Biochemist: The target is choline dehydrogenase from Pseudomonadota, possibly just one domain of it: MPRRPGRAAIAALPLLLAACASLPNGACGPGMHGAVRDELYFGTAMPQGQVSPGDWDRFLRDTVTPRFPQGLTVSAASGQWRGADGGIVREPAYAVTLVHPDDDASEQAVRAIAGAYKARFAQEAVLRVRSPACASF

The starting design is a 74-residue minibinder: GITIFINGEEKPLPDELRQAFESKNLSPEELAELLAEFIEEILPNKGTKGKFFFFFESLAKRLGDDRIEIEIFL

Modelled complex:
């Protein structure tokens, strides 16, 4: 009885999502591809003040955008970190969301962004949350 | 599932913590607190304390998702 046309395709998509943790392309709908979502959190406190809006804009323009020209999302956040000396650091923060292919070039770009921020602004840590995503590019 | 890295090195979750994430019996906020306690225990310097979950309300919601990798670049 080989006559179940068309309807099976819709039913298969939800089942793949249920199984998925590691199946980005198989879990995405039509016109979408498996991808990686990286959410990076950047503190702004510095020994002599804080990362200014102008410095942040230059960091985005000069360091982040060239590595992810296809786009990014920025939002404001606030944070608390334990510093290397054991003290608590409370500060405004930025969150950047990057959606990119699951490949080595993108991974190295994420790591380079985190390293550059720490070095440029004397930051003790950058937090990264990496997860599967679906994207059309 | 949750996987934790510090500077590229995976830090294994204790079975009890892994089971807490998988059971889904805890709220995202409760999971974030457990995660913060674990991260504090595994930092290279015991006197260093990370309370990362407190400024990440969207992160708390994300801790219920199936595949989350958290990395701390120290």
């Amino acid at each position: 009885m080989p006559r179940r046309p068309g309807r099976a395709a819709i039913a298969a998509l939800p089942l793949l999502l249920a199984a998925c943790a590691s199946l980005p392309n198989g879990a995405c709908g039509p016109g979408m591809h498996g991808a990686v979502r990286d959410e990076l959190y950047f503190g702004t406190a510095m020994p002599q003040g804080q990362v200014s809006p102008g410095d942040w804009d230059r960091f985005l323009r000069d360091t982040v955008t060239p590595r992810f020209p296809q786009g990014l999302t920025v939002s404001a956040a606030s944070g608390q970190w334990r510093g290397a000396d054991g003290g608590i650091v409370r500060e405004p923060a930025y969150a950047v969301t990057l959606v990119h292919p699951d490949d080595d070039a993108s991974e190295q770009a994420v790591r380079a962004i985190a390293g550059a921020y720490k070095a440029r602004f004397a930051q003790e840590a950058v937090l990264r949350v990496r997860s599967p995503a679906c994207a059309s590019f | 599932g949750i996987t934790i890295f510090i500077n590229g090195e995976e830090k294994p979750l204790p079975d009890e913590l892994r089971q807490a994430f998988e059971s889904k019996n805890l709220s995202p906020e409760e999971l974030a607190e457990l995660l913060a306690e674990f991260i504090e225990e595994i930092l290279p310097n015991k006197g260093t304390k990370g309370k990362f979950f407190f400024f990440f309300e969207s992160l708390a919601k994300r801790l219920g998702d199936d595949r989350i990798e958290i990395e701390i670049f120290l």

What does the site look like?

Structural biologist: The binder pairs a strand with the target's Val126 to Arg130 stretch. Target Arg128 and Arg130, with Arg111 and Lys118 on a nearby helix, supply positive charge. Adjacent target strands present Glu39, Tyr41 and Ser78 to Trp81. All structures and outcomes here are computed, and none is confirmed by experiment.

Biochemist: Binder Phe56 rests on target Tyr41, Leu59 on target Val129, and Glu71 forms salt bridges with target Arg111 and Arg128. Does F56L/L59A/E71N leave affinity intact?

Structural biologist: No, predicted affinity drops. The pose shifts, and Leu56 and Ala59 only graze the target. Asn71 keeps the backbone hydrogen bond to target Arg128 but has no salt bridges. Lost packing and lost charge could both contribute.

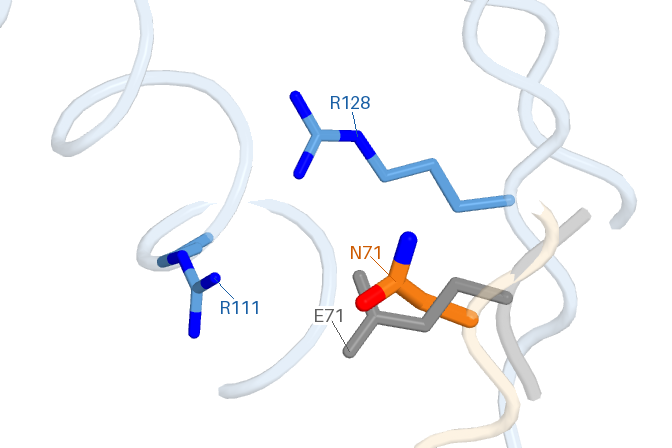
E71N beside target Arg111 and Arg128, with the old side chain gray, the new one orange and target residues blue. The close-ups each come from a single predicted structure, whose polar contacts are dashed; a bond that most other predictions lack is treated as absent in the text.

Biochemist: Binder Arg67 touches target Pro132 and the Ala21 backbone, Glu69 pairs with target Arg130, and Glu71 with target Arg111 and Arg128. Imagine the running best with R67Q/E69K/E71D. How does it compare?

Structural biologist: Predicted affinity is far lower, and the binder cannot be placed reliably. Lys69 may repel target Arg130, and the shorter Asp71 may reach its partners poorly.

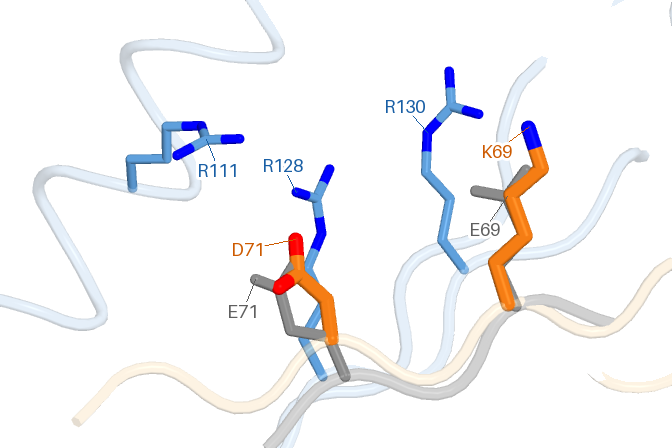
E71D and E69K with target Arg111, Arg128 and Arg130.

Biochemist: Is F56V/E69T/E71Q favourable? It replaces the binder's ring on target Tyr41 and the same arginine-facing glutamates.

Structural biologist: No, it is predicted to be strongly unfavourable. Val56 has no lasting contact. Thr69 and Gln71 retain the backbone pairing, and Gln71 hydrogen-bonds to target Arg128, but their salt bridges are gone. Strand pairing probably needs support from charge or packing.

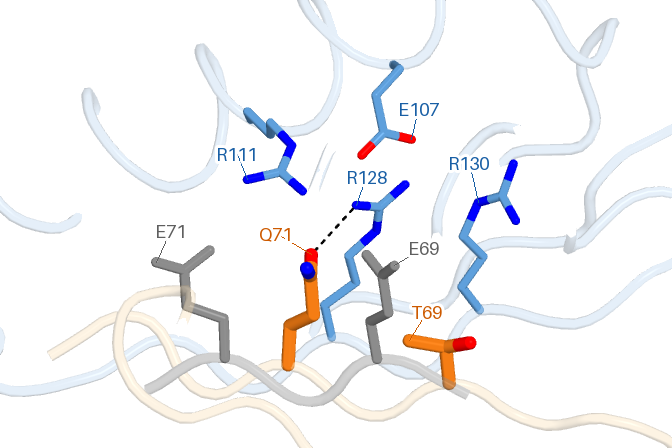
E71Q and E69T with target Glu107, Arg111, Arg128 and Arg130.

Biochemist: Binder Ser58, in a helix, just brushes target Tyr41. What's S58E likely to do to binding?

Structural biologist: Likely nothing, by the prediction. Glu58 finds no consistent partner, so little seems gained or lost.

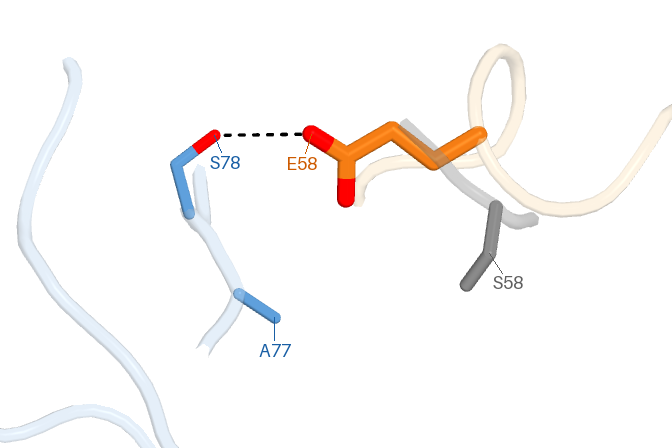
S58E near target Ala77 and Ser78, with the old binder laid onto the new pose.

Biochemist: Binder Arg62 forms a salt bridge with target Glu39 and a hydrogen bond with Ser131, close to the target's like-charged Arg37. Does R62H impair binding?

Structural biologist: No, predicted binding holds. His62 lies against target Val129, which binder Leu59 leaves, and binder Lys61 takes over the bridge to Glu39. That exchange may offset the loss.

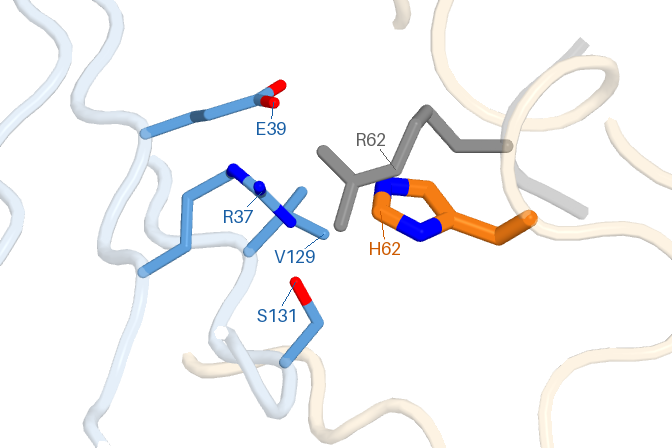
R62H with target Arg37, Glu39, Val129 and Ser131.

Biochemist: Binder Thr48 has no regular contact, Phe55 sits on target Tyr41 and Ser78, and Glu71 bridges to target Arg111 and Arg128. Does affinity survive T48S/F55Y/E71K?

Structural biologist: No, predicted affinity falls sharply, and no dependable pose emerges. A lysine facing arginines is the natural suspect, though its effect is not isolated.

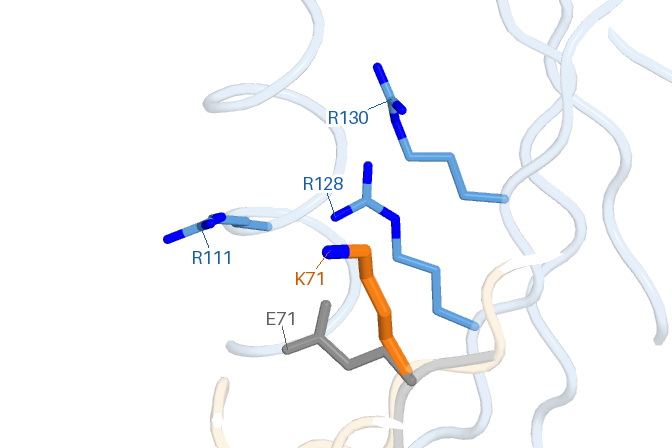
E71K with target Arg111, Arg128 and Arg130.

Biochemist: Suppose the only change is F55M, removing that ring from target Tyr41 and Ser78. How does affinity compare?

Structural biologist: It is predicted to be comparable. Met55 leans on target Gln80 instead, while binder Arg62 loses its hydrogen bond to target Ser131. The ring appears dispensable.

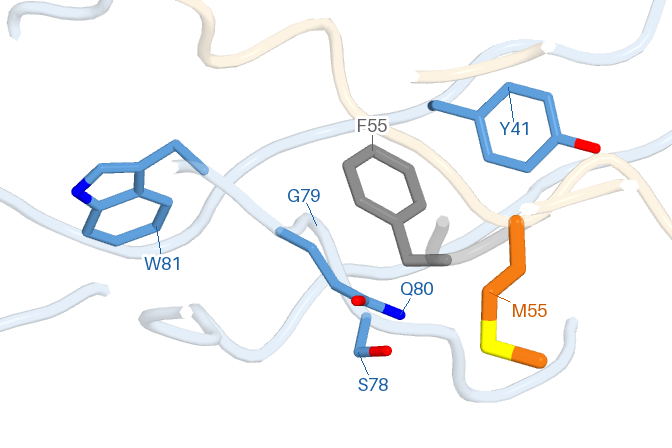
F55M with target Tyr41 and Ser78 to Trp81.

Biochemist: Is T48V favourable, at a binder loop position with no settled contact?

Structural biologist: It is computed to be neutral. Val48 skims target Glu124, and binder Phe54 gains a backbone hydrogen bond to target Gln80, apparently without much benefit.

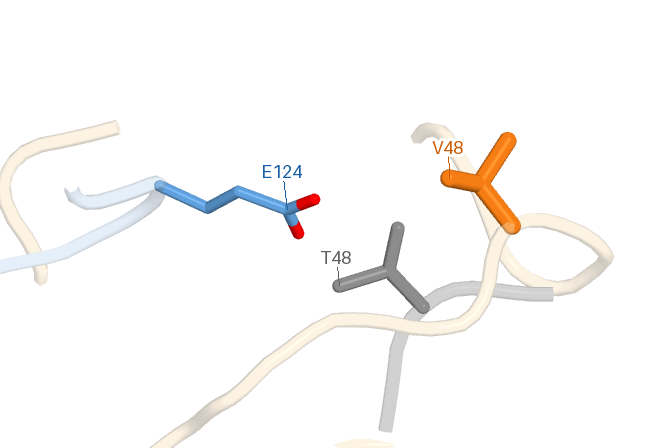
T48V near target Glu124, with the old binder laid onto the new pose.

Biochemist: What's F55I likely to do, putting a branched side chain where the ring meets target Tyr41 and Ser78?

Structural biologist: Little is predicted to change. Ile55 makes no lasting contact, which again suggests that the ring's packing contributes little.

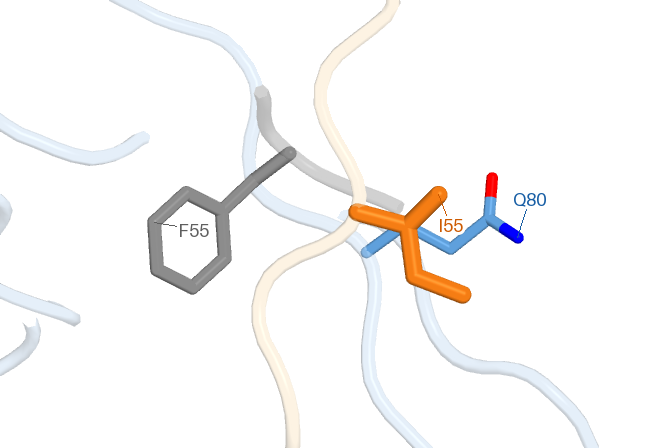
F55I near target Gln80, with the old binder laid onto the new pose.

Biochemist: Binder Arg67 touches target Ala21 and Pro132. Phe73 nestles among target Arg111, Ala114, Val126 and Arg128, and Leu74 has a backbone hydrogen bond with target Lys118. Does R67K/F73Y/L74N impair binding?

Structural biologist: No, modelled binding is about the same. Lys67 still meets Pro132, Tyr73 keeps most of the packing and hydrogen-bonds to Arg128, and Asn74 holds Lys118 while touching target Ala125. The main contacts persist, which probably explains the tolerance.

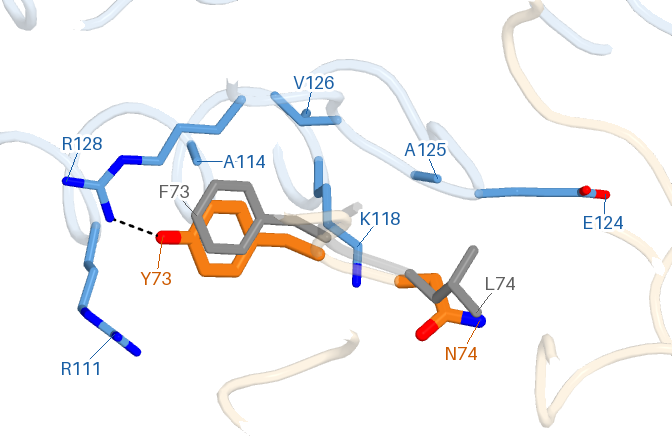
F73Y and L74N with target Arg111, Ala114, Lys118, Ala125, Val126 and Arg128.

Biochemist: Binder Asn45 has no steady partner, Ser58 brushes target Tyr41, and Leu74 holds target Lys118 through a backbone bond. Does N45S/S58E/L74Q leave affinity intact?

Structural biologist: Predicted affinity actually increases, and this candidate becomes the running best. Ser45 stays free, Gln74 keeps the Lys118 bond, and Glu58 settles against Tyr41. In a shifted pose, binder Phe54 bonds backbone to backbone with target Gln80, and Phe55 reaches target Ala93. The new seating may help, but no single change earns the credit, and S58E alone is neutral.

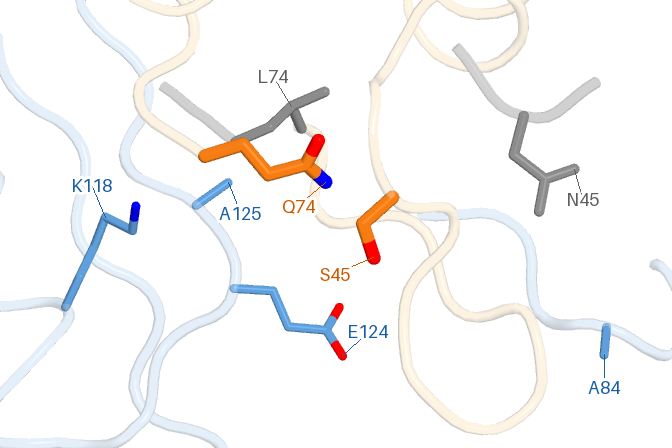
L74Q and N45S with target Ala84, Lys118, Glu124 and Ala125.

Biochemist: Binder Phe54 now has that backbone bond with target Gln80. How does a version with F54L compare?

Structural biologist: Predicted affinity is roughly unchanged. Leu54 keeps the bond, as befits a contact made by main-chain atoms.

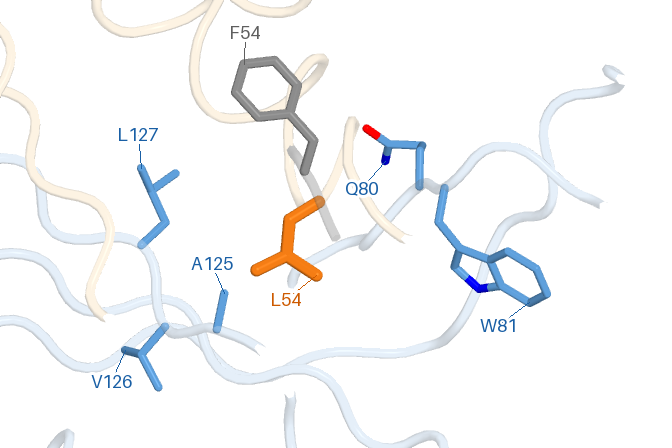
F54L with target Gln80, Trp81 and Ala125 to Leu127.

Biochemist: Binder Leu17 has no regular contact, Gly47 grazes target Glu124, and Glu58 lies on target Tyr41. Is L17I/G47S/E58S favourable?

Structural biologist: It is neutral in the prediction. Ile17 stays free, Ser47 hydrogen-bonds to Glu124, and Ser58 still meets Tyr41. Binder Lys49 replaces Lys51 on target Trp81 and pairs with target Glu91, but the Gln80 backbone bond goes. Gains and losses may cancel.

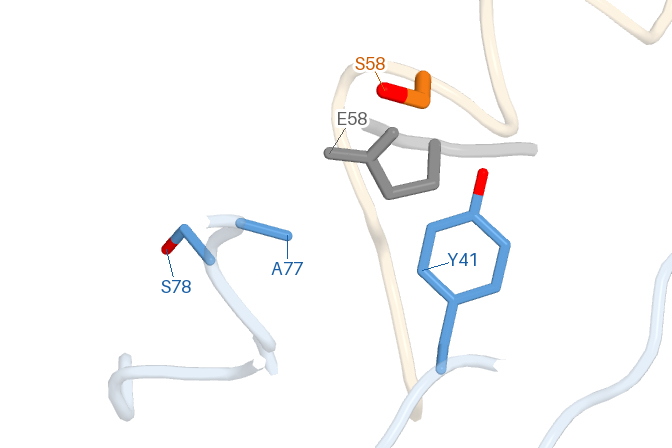
E58S with target Tyr41, Ala77 and Ser78.

Biochemist: What's E58R likely to do, reversing the charge resting on target Tyr41?

Structural biologist: Likely nothing to predicted binding. Arg58 stays on Tyr41, forms a salt bridge with target Glu39 and hydrogen-bonds to target Ser75. Why these bring no gain is unclear.

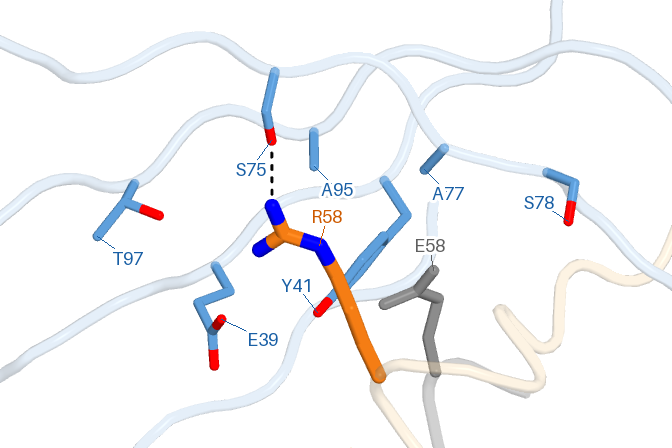
E58R with target Glu39, Tyr41, Ser75 and Ala77.

Biochemist: Binder Phe52 skims target Trp81, Arg62 pairs with target Glu39, and Gln74 holds target Lys118. Does F52M/R62Y/Q74N impair binding?

Structural biologist: Yes, predicted binding is impaired. Met52 touches target Ala125, Asn74 keeps its bond, and Tyr62 hydrogen-bonds to Glu39 and lies on target Val129. Losing the salt bridge might matter here, since with R62H a neighbouring lysine replaces it, but the changes cannot be separated.

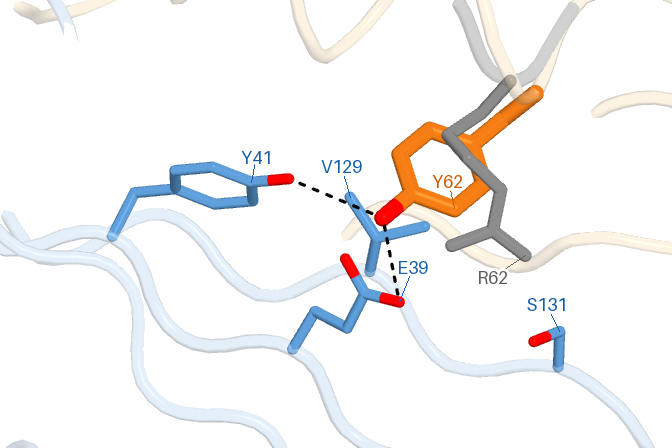
R62Y with target Glu39, Tyr41, Val129 and Ser131.

Biochemist: Binder Phe55 now contacts target Tyr41, Ser78, Gly79, Ala93 and Leu127. Does F55H preserve affinity?

Structural biologist: Yes, predicted affinity is intact. His55 retains only Tyr41 and Leu127, so the position seems permissive in this pose too.

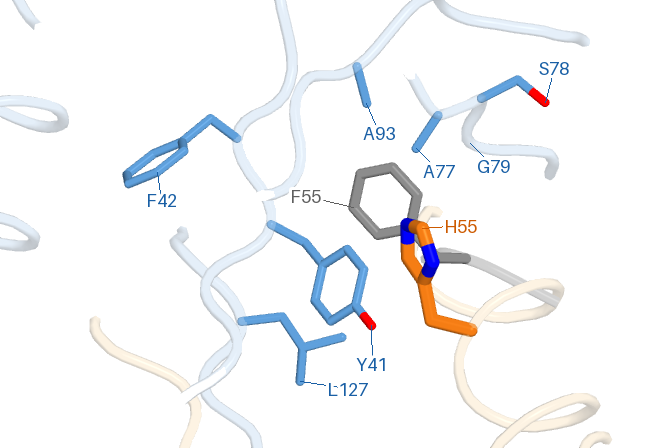
F55H with target Tyr41, Ser78, Gly79, Ala93 and Leu127.

Biochemist: Binder Lys51 rests on target Trp81, Phe56 on target Gln80, and Glu58 on target Tyr41. Imagine K51M/F56M/E58F. How does it compare?

Structural biologist: Predicted affinity is lower. Phe58 covers Tyr41 and target Ala77, but neither methionine keeps a contact, and binder Phe54 loses its Gln80 bond. A looser hold around Gln80 and Trp81 may outweigh the new ring.

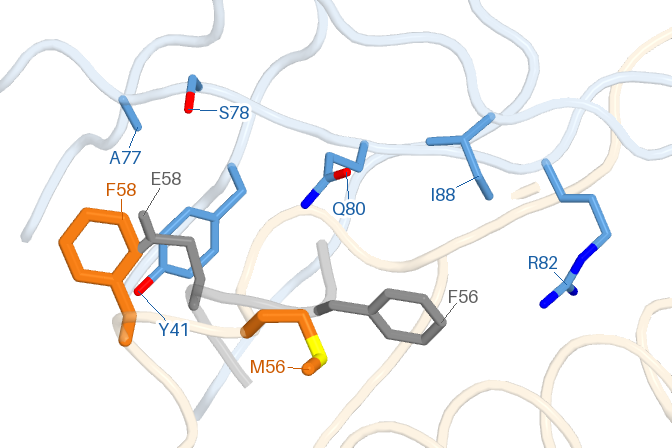
E58F and F56M with target Tyr41, Ala77, Ser78 and Gln80.

Biochemist: Binder Gly47 grazes target Glu124, Lys49 has no steady partner, and Ile68 lightly touches target Val129 to Ser131. Is G47N/K49V/I68M favourable?

Structural biologist: No, it is predicted to be unfavourable. Asn47 and Val49 add no firm contact, and Met68 settles on Val129. Binder Phe54 gains target Ser78 while Phe55 leaves target Gly79. These small shifts do not explain the decline.

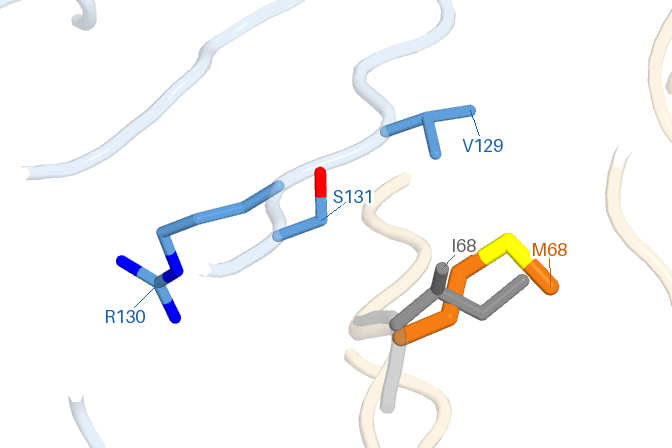
I68M with target Val129, Arg130 and Ser131.

Biochemist: Binder Thr3, in the first strand, makes no consistent target contact. What's T3R likely to do?

Structural biologist: Likely enhance binding, according to the prediction, so it is carried forward. Arg3 has no steady contact either, leaving the gain unexplained by the interface.

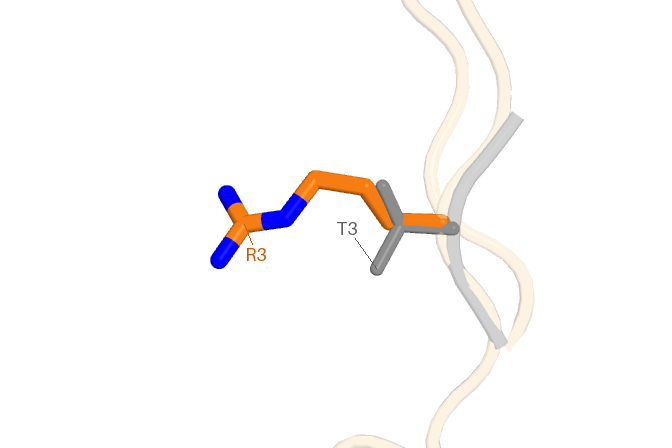
T3R, with no target residue close enough to be drawn.

Biochemist: Which design comes out best overall?

Structural biologist: The one carrying T3R/N45S/S58E/L74Q, with a confidently modelled interface and far better predicted binding than the start: GIRIFINGEEKPLPDELRQAFESKNLSPEELAELLAEFIEEILPSKGTKGKFFFFFEELAKRLGDDRIEIEIFQ

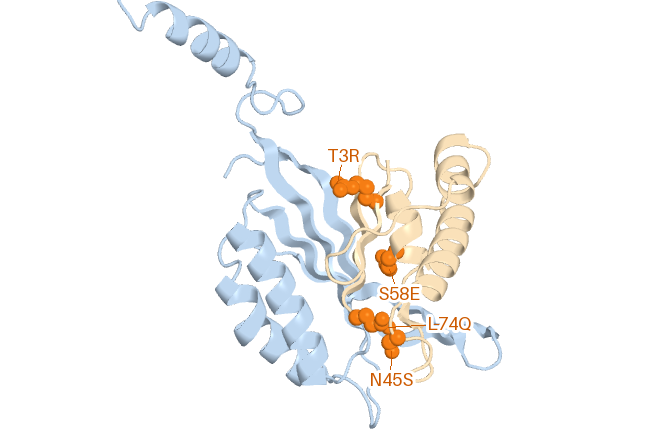
The whole final complex, with the target pale blue, the binder pale orange and side chains that differ from the start as orange spheres.

Biochemist: What does this target want from a binder?

Structural biologist: The predictions favor a strand paired with target Val126, Arg128 and Arg130. It carries glutamates at binder positions 69 and 71 for the target's arginines, and an aromatic ring at 73 against target Arg111 and Ala114. Backbone bonds from binder 54 to target Gln80 and from 74 to target Lys118 appear to tolerate different side chains.

They also favor keeping binder Phe56, nonpolar packing from Leu59 and Ile72 on target Leu127, and a positive side chain near target Glu39. Binder positions 55 and 58, beside target Tyr41, accept varied residues, and extra contacts there need not help.

Above all, they argue against neutralising or reversing the glutamates, or shortening Glu71. Every candidate that alters Glu71 or Phe56 is predicted to bind less well, though each carries other changes too.